# Changing a minibinder against an HTH tetR-type domain-containing protein

The target was an HTH tetR-type domain-containing protein from Lactobacillaceae.

Target sequence: MKPKNETVRRQIIDAATDLIIETGIAGTSTVKVAKRINGAQSNIYSYFKSKEALIAGVFDYHQKLITATLAPALEDATSPKALITSVASALFEFATTHPTSIQIIAAFRAQPSLRHQLPAIDENDVFTKLFGLFRRYQQDGLIKPIPAEFLAEATFSIIVDYCNAKLAGEAYTSALDETTVAQLIADLVLLRA

Starting binder: SLRRLFRYFARLARRTSDPDVRRFLLRIFRIFRRNYDRSGNDAGFELLFAALAESLRRILRRQ

Here is the predicted structure of the unmutated complex.
């Protein structure tokens, strides 16, 4: 067995990412990924034992990029409004520098049948910290008495969906700009505006 | 009930005269419905939809 090569593993992830964006998850296969990188399918299996493992690896790679941009946004949060502002700004900026990552995360979140096959959000330290901040603010009476994990999930999902729609050029994103979306999220989360 | 809130939210989205606002509201409604189908937590999503509906009514009134 030849040693694994991180450059080759990354090439496989990049090719699978492009294929998922072009043809969807259902239209993606290890054969098509191998063809995209001019490699044999057996080379794919050296890194990913199945299509399911490849899809999970693609999600994990892109989610790590998103959580790396979220981590510093959580450190400066002194209030729920500050937290919402920092998270939204970080994700809006991330969408401009990593558009394919937003597209992948949005595609995966739109596939309910796949959510059970992906790493649980509460197994990620950055999301666990975000949920903890929401719980603390809720205990302090600063955000609505809706379970903190649902509010945090809703916040993230609305931002990611909006970013993906904007990258796709959907007309409503010109009429409802980033400032309006951030205000909607603040209104949704804060107990008092 | 949660089903009544889904119908109320859908009616609110369809009654807006702004097609861009309607498109956005329907996307959010679809996301929340999918998350509800996976969580099985009726009370949490019922409260979330009620809060969203109230926020959207405030935004629409400012127009």
């Amino acid at each position: 067995m030849k040693p694994k090569n991180e450059t080759v593993r990354r090439q496989i992830i990049d090719a699978a990412t492009d294929l998922i964006i072009e043809t969807g998850i259902a239209g993606t296969s290890t054969v098509k990924v191998a063809k995209r990188i001019n490699g044999a399918q057996s080379n794919i299996y050296s890194y990913f034992k199945s299509k399911e493992a490849l899809i999970a690896g693609v999600f994990d790679y892109h989610q790590k990029l998103i959580t790396a941009t979220l981590a510093p946004a959580l450190e400066d949060a002194t209030s729920p409004k500050a937290l919402i502002t920092s998270v939204a700004s970080a994700l809006f900026e991330f969408a401009t520098t990593h558009p394919t990552s937003i597209q992948i995360i949005a595609a995966f979140r739109a596939q309910p049948s796949l959510r059970h096959q992906l790493p649980a959000i509460d197994e990620n330290d950055v999301f666990t910290k975000l949920f903890g901040l929401f719980r603390r603010y809720q205990q302090d009476g600063l955000i609505k008495p809706i379970p903190a994990e649902f509010l945090a999930e809703a916040t993230f999902s609305i931002i990611v969906d909006y970013c993906n729609a904007k990258l796709a050029g959907e007309a409503y994103t010109s009429a409802l700009d980033e400032t309006t979306v951030a205000q909607l999220i603040a209104d949704l989360v804060l107990l008092r505006a | 009930s949660l089903r009544r809130l889904f119908r109320y939210f859908a009616r609110l989205a369809r009654r807006t005269s702004d097609p861009d606002v309607r498109r956005f509201l329907l996307r959010i409604f679809r996301i929340f419905r999918r998350n509800y189908d996976r969580s099985g937590n009726d009370a949490g999503f019922e409260l979330l939809f009620a809060a969203l509906a109230e926020s959207l009514r405030r935004i629409l009134r400012r127009q």

All structures and binding effects here are computed estimates, and it would take experiments to confirm them.

1. The first candidate combined D20A and N35M in the binder's second helix. D20 had rested against the target's Y172 and A175, while N35 only grazed E153 and S157. In terms of predicted binding, the pair made the binder far superior to the starting design, and this candidate became the running best. A20 lay against Y172 and L176, and M35 reached across F150, E153 and A154. Trading polar side chains for nonpolar ones probably suited these largely hydrophobic patches, though the share of each change was unknown.

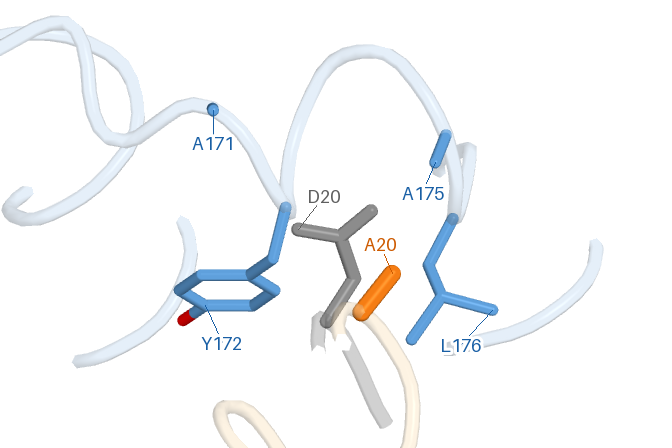
D20A near the target's Y172, A175 and L176, with the old side chain gray, the new one orange and target residues blue. Here and below, any dashes link polar atoms that lie close in one sampled model; a bond that most other predictions lack is treated as absent in the text.

2. R23K was paired with Y36A. The binder's R23 had formed a salt bridge with the target's E170 and leaned on Y172; Y36 had no lasting contact. When these changes were introduced, the modelled complex was weaker, and neither was kept. K23 still touched Y172 but lost the bridge, perhaps because lysine is shorter and offers fewer hydrogen-bonding geometries than arginine. A36 made no steady contact, but an indirect effect could not be excluded.

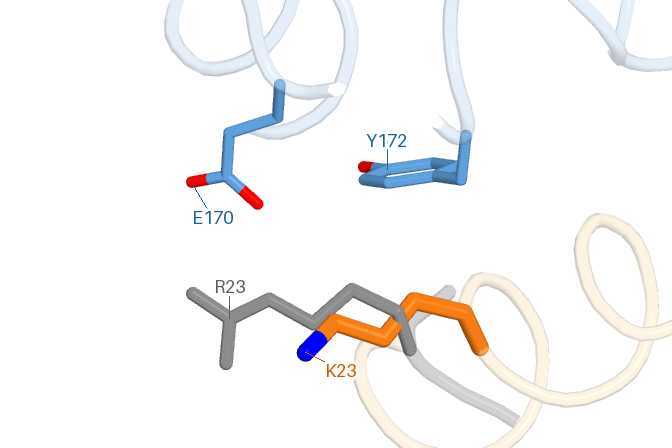
R23K beside the target's E170 and Y172.

3. R27Y replaced a second-helix arginine that formed salt bridges with the target's D161 and E170, and both hydrogen-bonded to and lay against Y172. The variant's predicted affinity sank far below the running best. No reliable bound arrangement emerged, so there were no new contacts to read. A neutral, rigid ring presumably could not replace a positive charge held between acidic side chains.

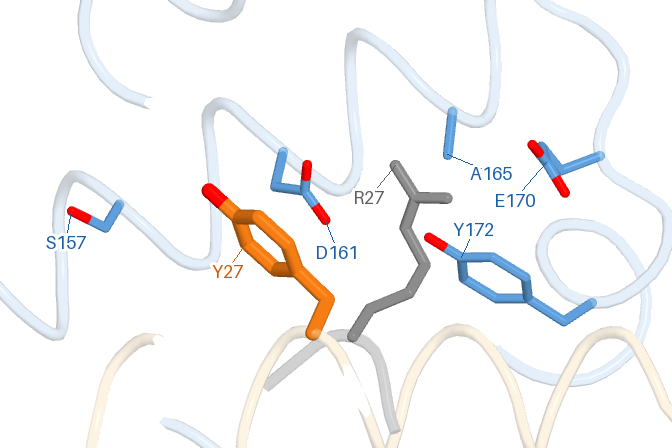
R27Y among the target's D161, E170 and Y172.

4. L48A and R58G changed the binder's third helix. L48 had brushed the target's I146, L151 and L188, and R58 had formed a salt bridge with D187 while sitting near the positive K144 and R192. The resulting complex was likely looser than with the running best. A48 touched I146 and F150, but G58 had no stable partner. Lost hydrophobic bulk, the missing bridge and glycine's poor fit in helices were all plausible causes.

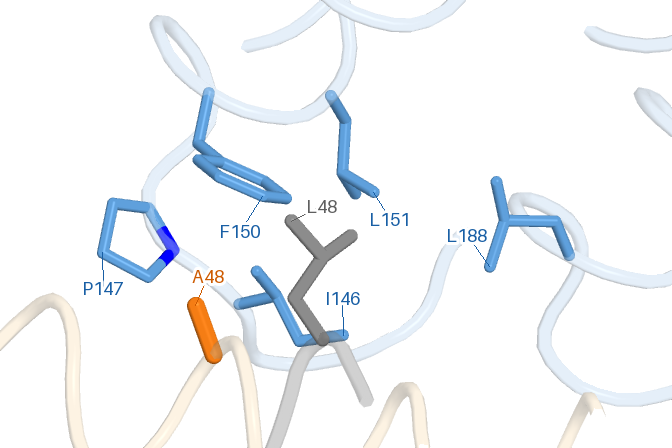
L48A with the target's I146, F150, L151 and L188.

5. L47I altered a third-helix leucine that lay against the target's I146. For target binding, this presumably made the binder inferior to the running best. I47 still met I146, while elsewhere the binder's F32 lost touch with A154 and its N41 with F150. The local contacts did not explain the result; isoleucine's branching near the backbone may have shifted the helix.

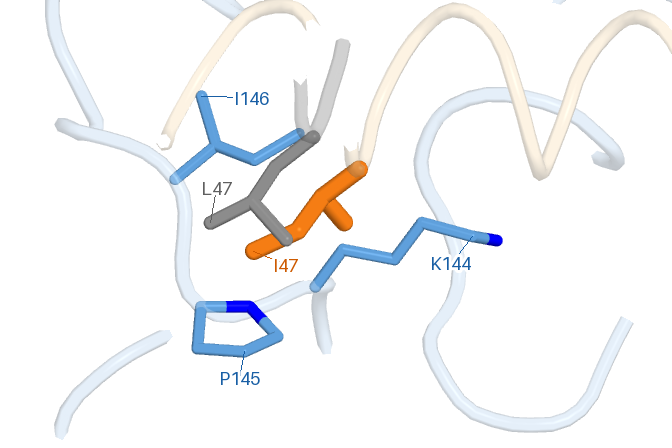
L47I near the target's K144, P145 and I146.

6. M35A came with R58Q. The binder's M35 had covered the target's F150, E153 and A154, and R58 had paired with D187. With both introduced, the computed complex was much weaker. A35 reached only F150, Q58 made no steady contact, and the binder's R38 lost its salt bridge to E153. Alanine was probably too short to cover the patch, although this pair alone could not separate the two effects.

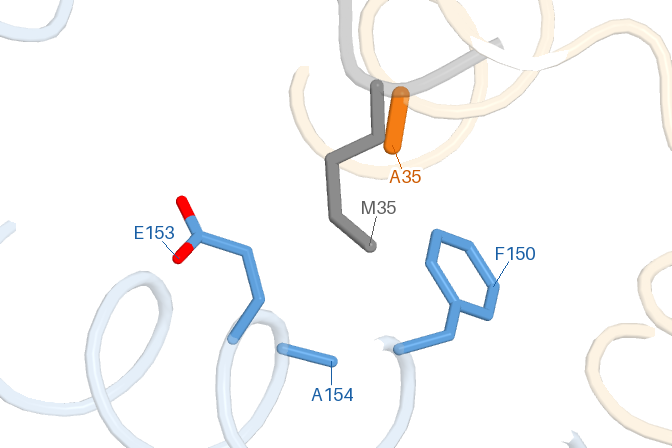
M35A facing the target's F150, E153 and A154.

7. F45Y and L48M both lay in the third helix, where F45 had pressed against the target's F150 and L48 had lightly touched I146, L151 and L188. This candidate's affinity probably fell below the running best. Y45 only skimmed F150, M48 settled against I146 and F150, and the binder's R58 lost its bridge to D187. The added hydroxyl may have suited a nonpolar contact poorly, or methionine may have altered the helix's seating.

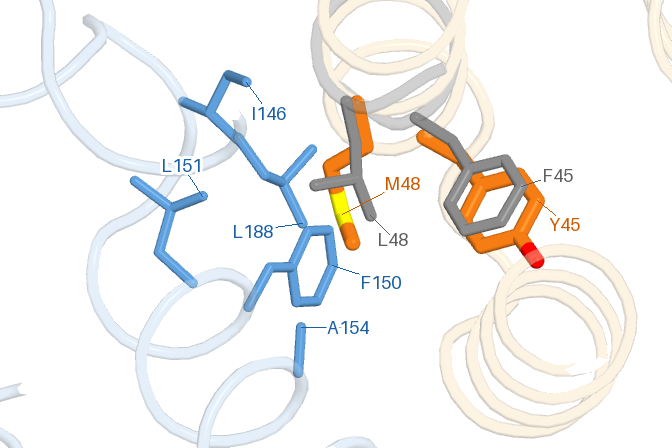
F45Y and L48M near the target's I146, F150, L151 and L188.

8. F45L and L48A changed the same two residues, the first in contact with the target's F150 and the second loosely meeting I146, L151 and L188. The complex bearing them was likely looser than with the running best. L45 retained F150, but A48 made only glancing contacts, and the binder's S39 and N41 came away from F150. Shrinking both side chains may have left this hydrophobic region underfilled.

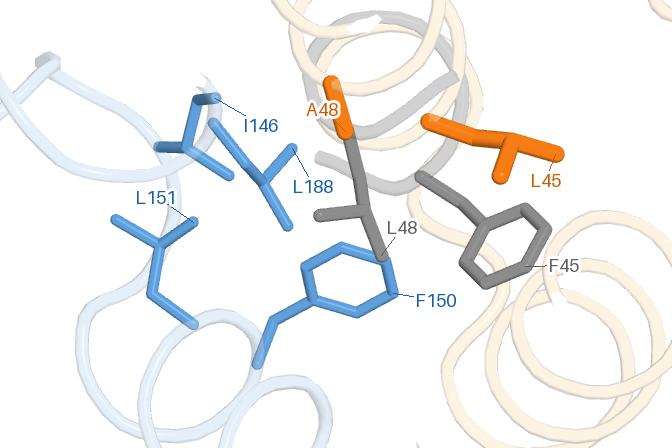
F45L and L48A with the target's I146, F150, L151 and L188.

9. R27Y was combined with R58Q. R27 had engaged the target's D161, E170 and Y172, and R58 had bridged to D187. In predicted binding, the candidate was far inferior to the running best. The binder could not be placed with confidence. Since R27Y had done the same alone, losing that arginine was probably explanation enough.

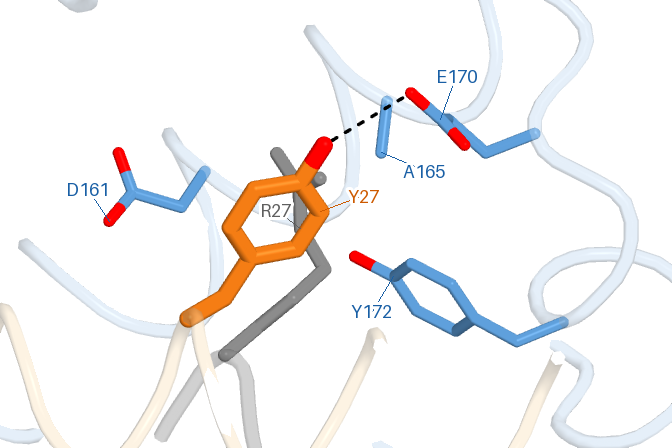
R27Y beside the target's D161, A165, E170 and Y172.

10. F24M replaced a second-helix ring nestled among the target's I158, Y172, L176, V181 and L184. When it was introduced, the modelled complex was tighter, and the candidate became the running best. M24 kept Y172, L176 and L184 but gave up the others, so broader contact was not the explanation. A flexible hydrophobic chain may simply have fitted this pocket with less strain than a rigid ring.

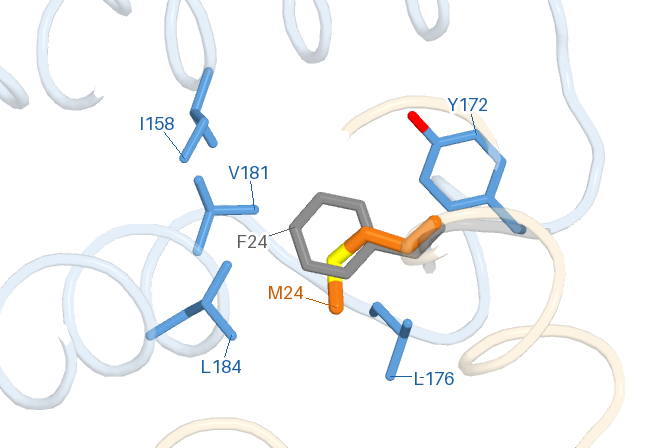
F24M among the target's I158, Y172, L176, V181 and L184.

11. M35H changed the methionine spanning the target's F150, E153 and A154. The variant's expected affinity dropped far below the running best. H35 met F150 and E153 but not A154. As a lone change, it showed that position 35 mattered in its own right. A polar ring was probably a poor substitute for a slender nonpolar chain able to reach the small A154.

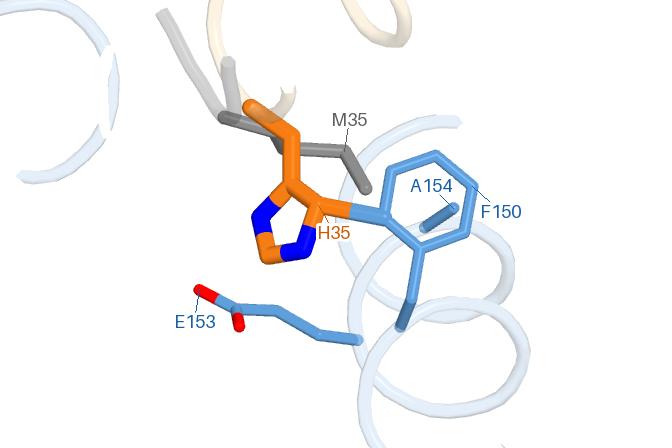
M35H facing the target's F150, E153 and A154.

12. M35R was paired with L48Y. M35 had lain across the target's F150, E153 and A154, and L48 now rested on I146. The complex was likely much looser than with the running best. R35 gained a salt bridge with E153, but lost A154 and sat near the target's positive R109 and R115. Y48 touched K144, I146 and L151. Repulsion and lost nonpolar contact may have outweighed the new bridge, and the bulky tyrosine could also have contributed.

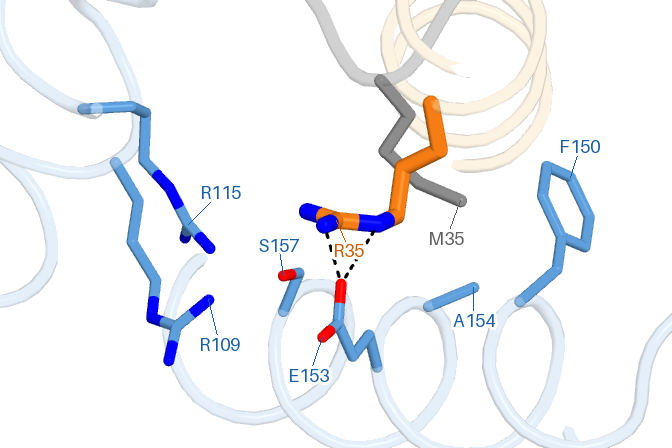
M35R among the target's R109, R115, F150, E153 and A154.

13. F45L was next made alone, replacing the ring that met the target's F150. For binding, it presumably left the binder on par with the running best, and it was not carried forward. L45 also met F150, suggesting that this contact did not require an aromatic side chain. In hindsight, that pointed to L48A as the likelier problem in candidate 8, although the background had since changed.

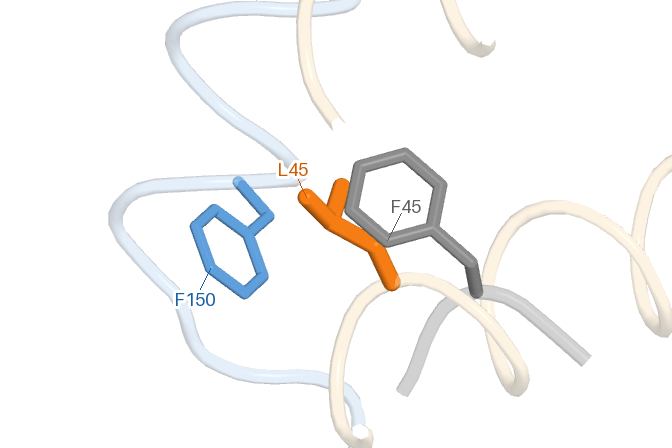
F45L next to the target's F150.

14. G44I and S55V both lay in the third helix. G44 had scarcely reached the target's I146, P147 and F150; S55 had touched D187 and L188 and hydrogen-bonded to the backbone of L184. With these changes, the predicted complex was tighter, and the candidate became the running best. I44 rested on P147 and F150, while V55 kept D187 and L188 without the hydrogen bond. The binder's F32 also reached L188. Added nonpolar surface probably helped, though neither change was isolated.

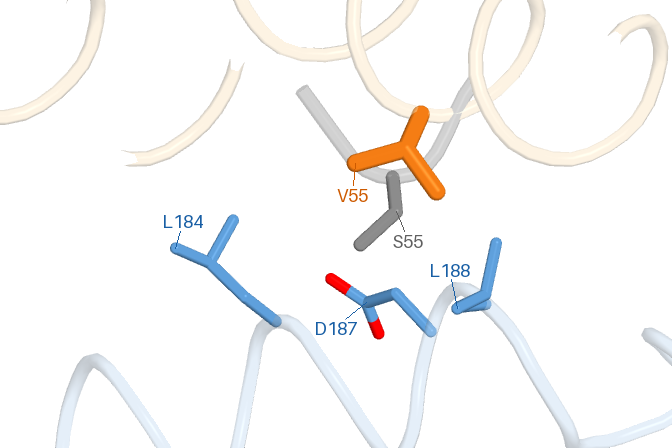
S55V near the target's L184, D187 and L188.

15. S39T, in the second helix, accompanied F45L. S39 had brushed the target's F150, and F45 had lain firmly against it. The candidate's affinity probably slipped below the running best. T39 met F150 more fully, but L45 now lacked any steady contact. Either threonine was unfavorable, or leucine, tolerated earlier, served less well with I44 also beside F150.

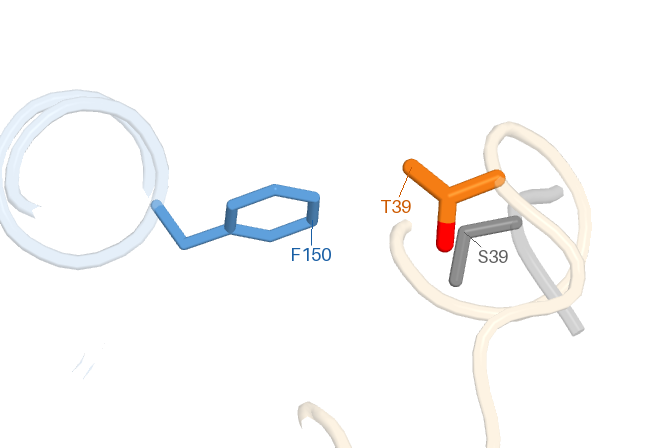
S39T beside the target's F150.

16. R27Y was joined by L52A. R27 had held the target's D161, E170 and Y172, whereas L52 in the third helix only grazed L188. The complex bearing both was likely far looser than with the running best. Once again no dependable binding geometry was found. The intervening improvements apparently could not make up for the arginine, and little could be learned about L52A.

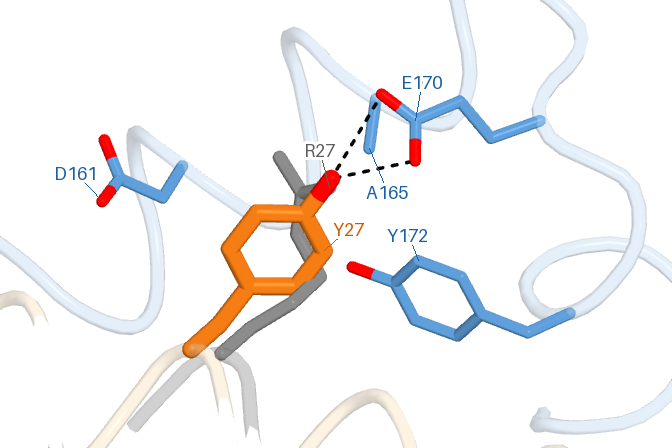
R27Y with the target's D161, E170 and Y172.

17. R58Q was made alone. By now the binder's R58 had no bridge to D187 and lay against the target's R192, a like charge. In predicted binding, the candidate was level with the running best, and the change was not kept. Q58 made no lasting contact, so relief of repulsion may have offset the lost contact. This hinted that M35A had driven the loss in candidate 6, although R58 had still bridged to D187 there.

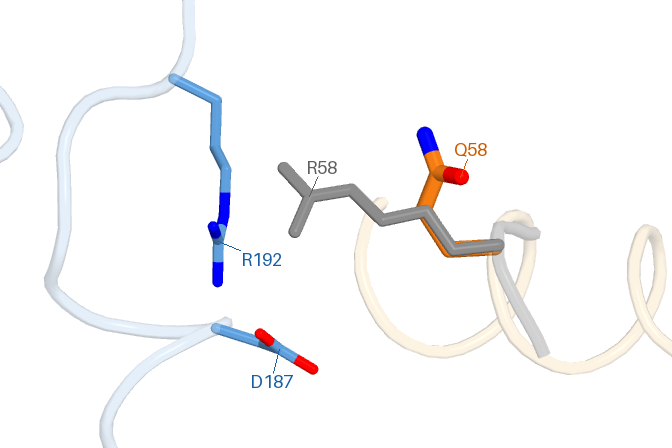
R58Q near the target's D187 and R192.

The best design overall was candidate 14, carrying D20A, F24M, N35M, G44I and S55V. Its interface was modelled with confidence, and its predicted binding was far better than the starting design's.

Final binder: SLRRLFRYFARLARRTSDPAVRRMLLRIFRIFRRMYDRSGNDAIFELLFAALAEVLRRILRRQ

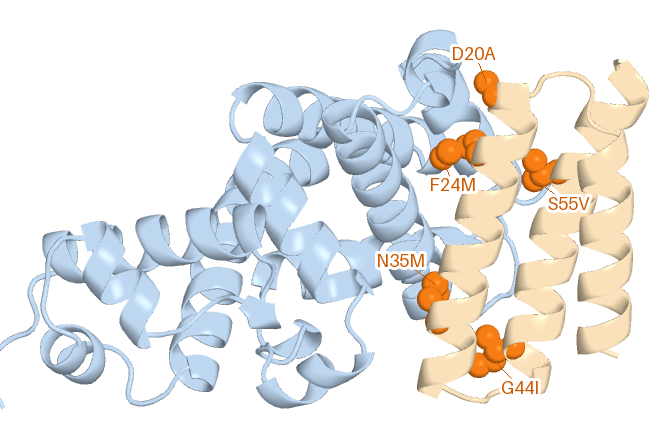
The whole final complex, with the target pale blue, the binder pale orange and side chains that differ from the start as orange spheres.

Taken together, the predictions favored a charged anchor beside a broad nonpolar surface. The anchor was the binder's R27, bridging the target's D161 and E170 and hydrogen-bonding to Y172, supported by R23 at E170. Methionine was preferred at binder position 35, across the target's F150, E153 and A154, and at 24, in the pocket around Y172 and L176. Alanine at 20, isoleucine at 44 and valine at 55 belonged to favorable pairs. Leucine was best retained at 47 and probably at 48, against the target's I146, and phenylalanine was the safer choice at 45, against F150. Position 58 accepted glutamine in the final design.

The predictions argued most strongly against tyrosine at 27 and against short, polar or charged replacements for M35. They also discouraged isoleucine at 47 and, less certainly, lysine at 23. On this target, a side chain's fit and the charges around it appeared to matter more than how many residues it touched.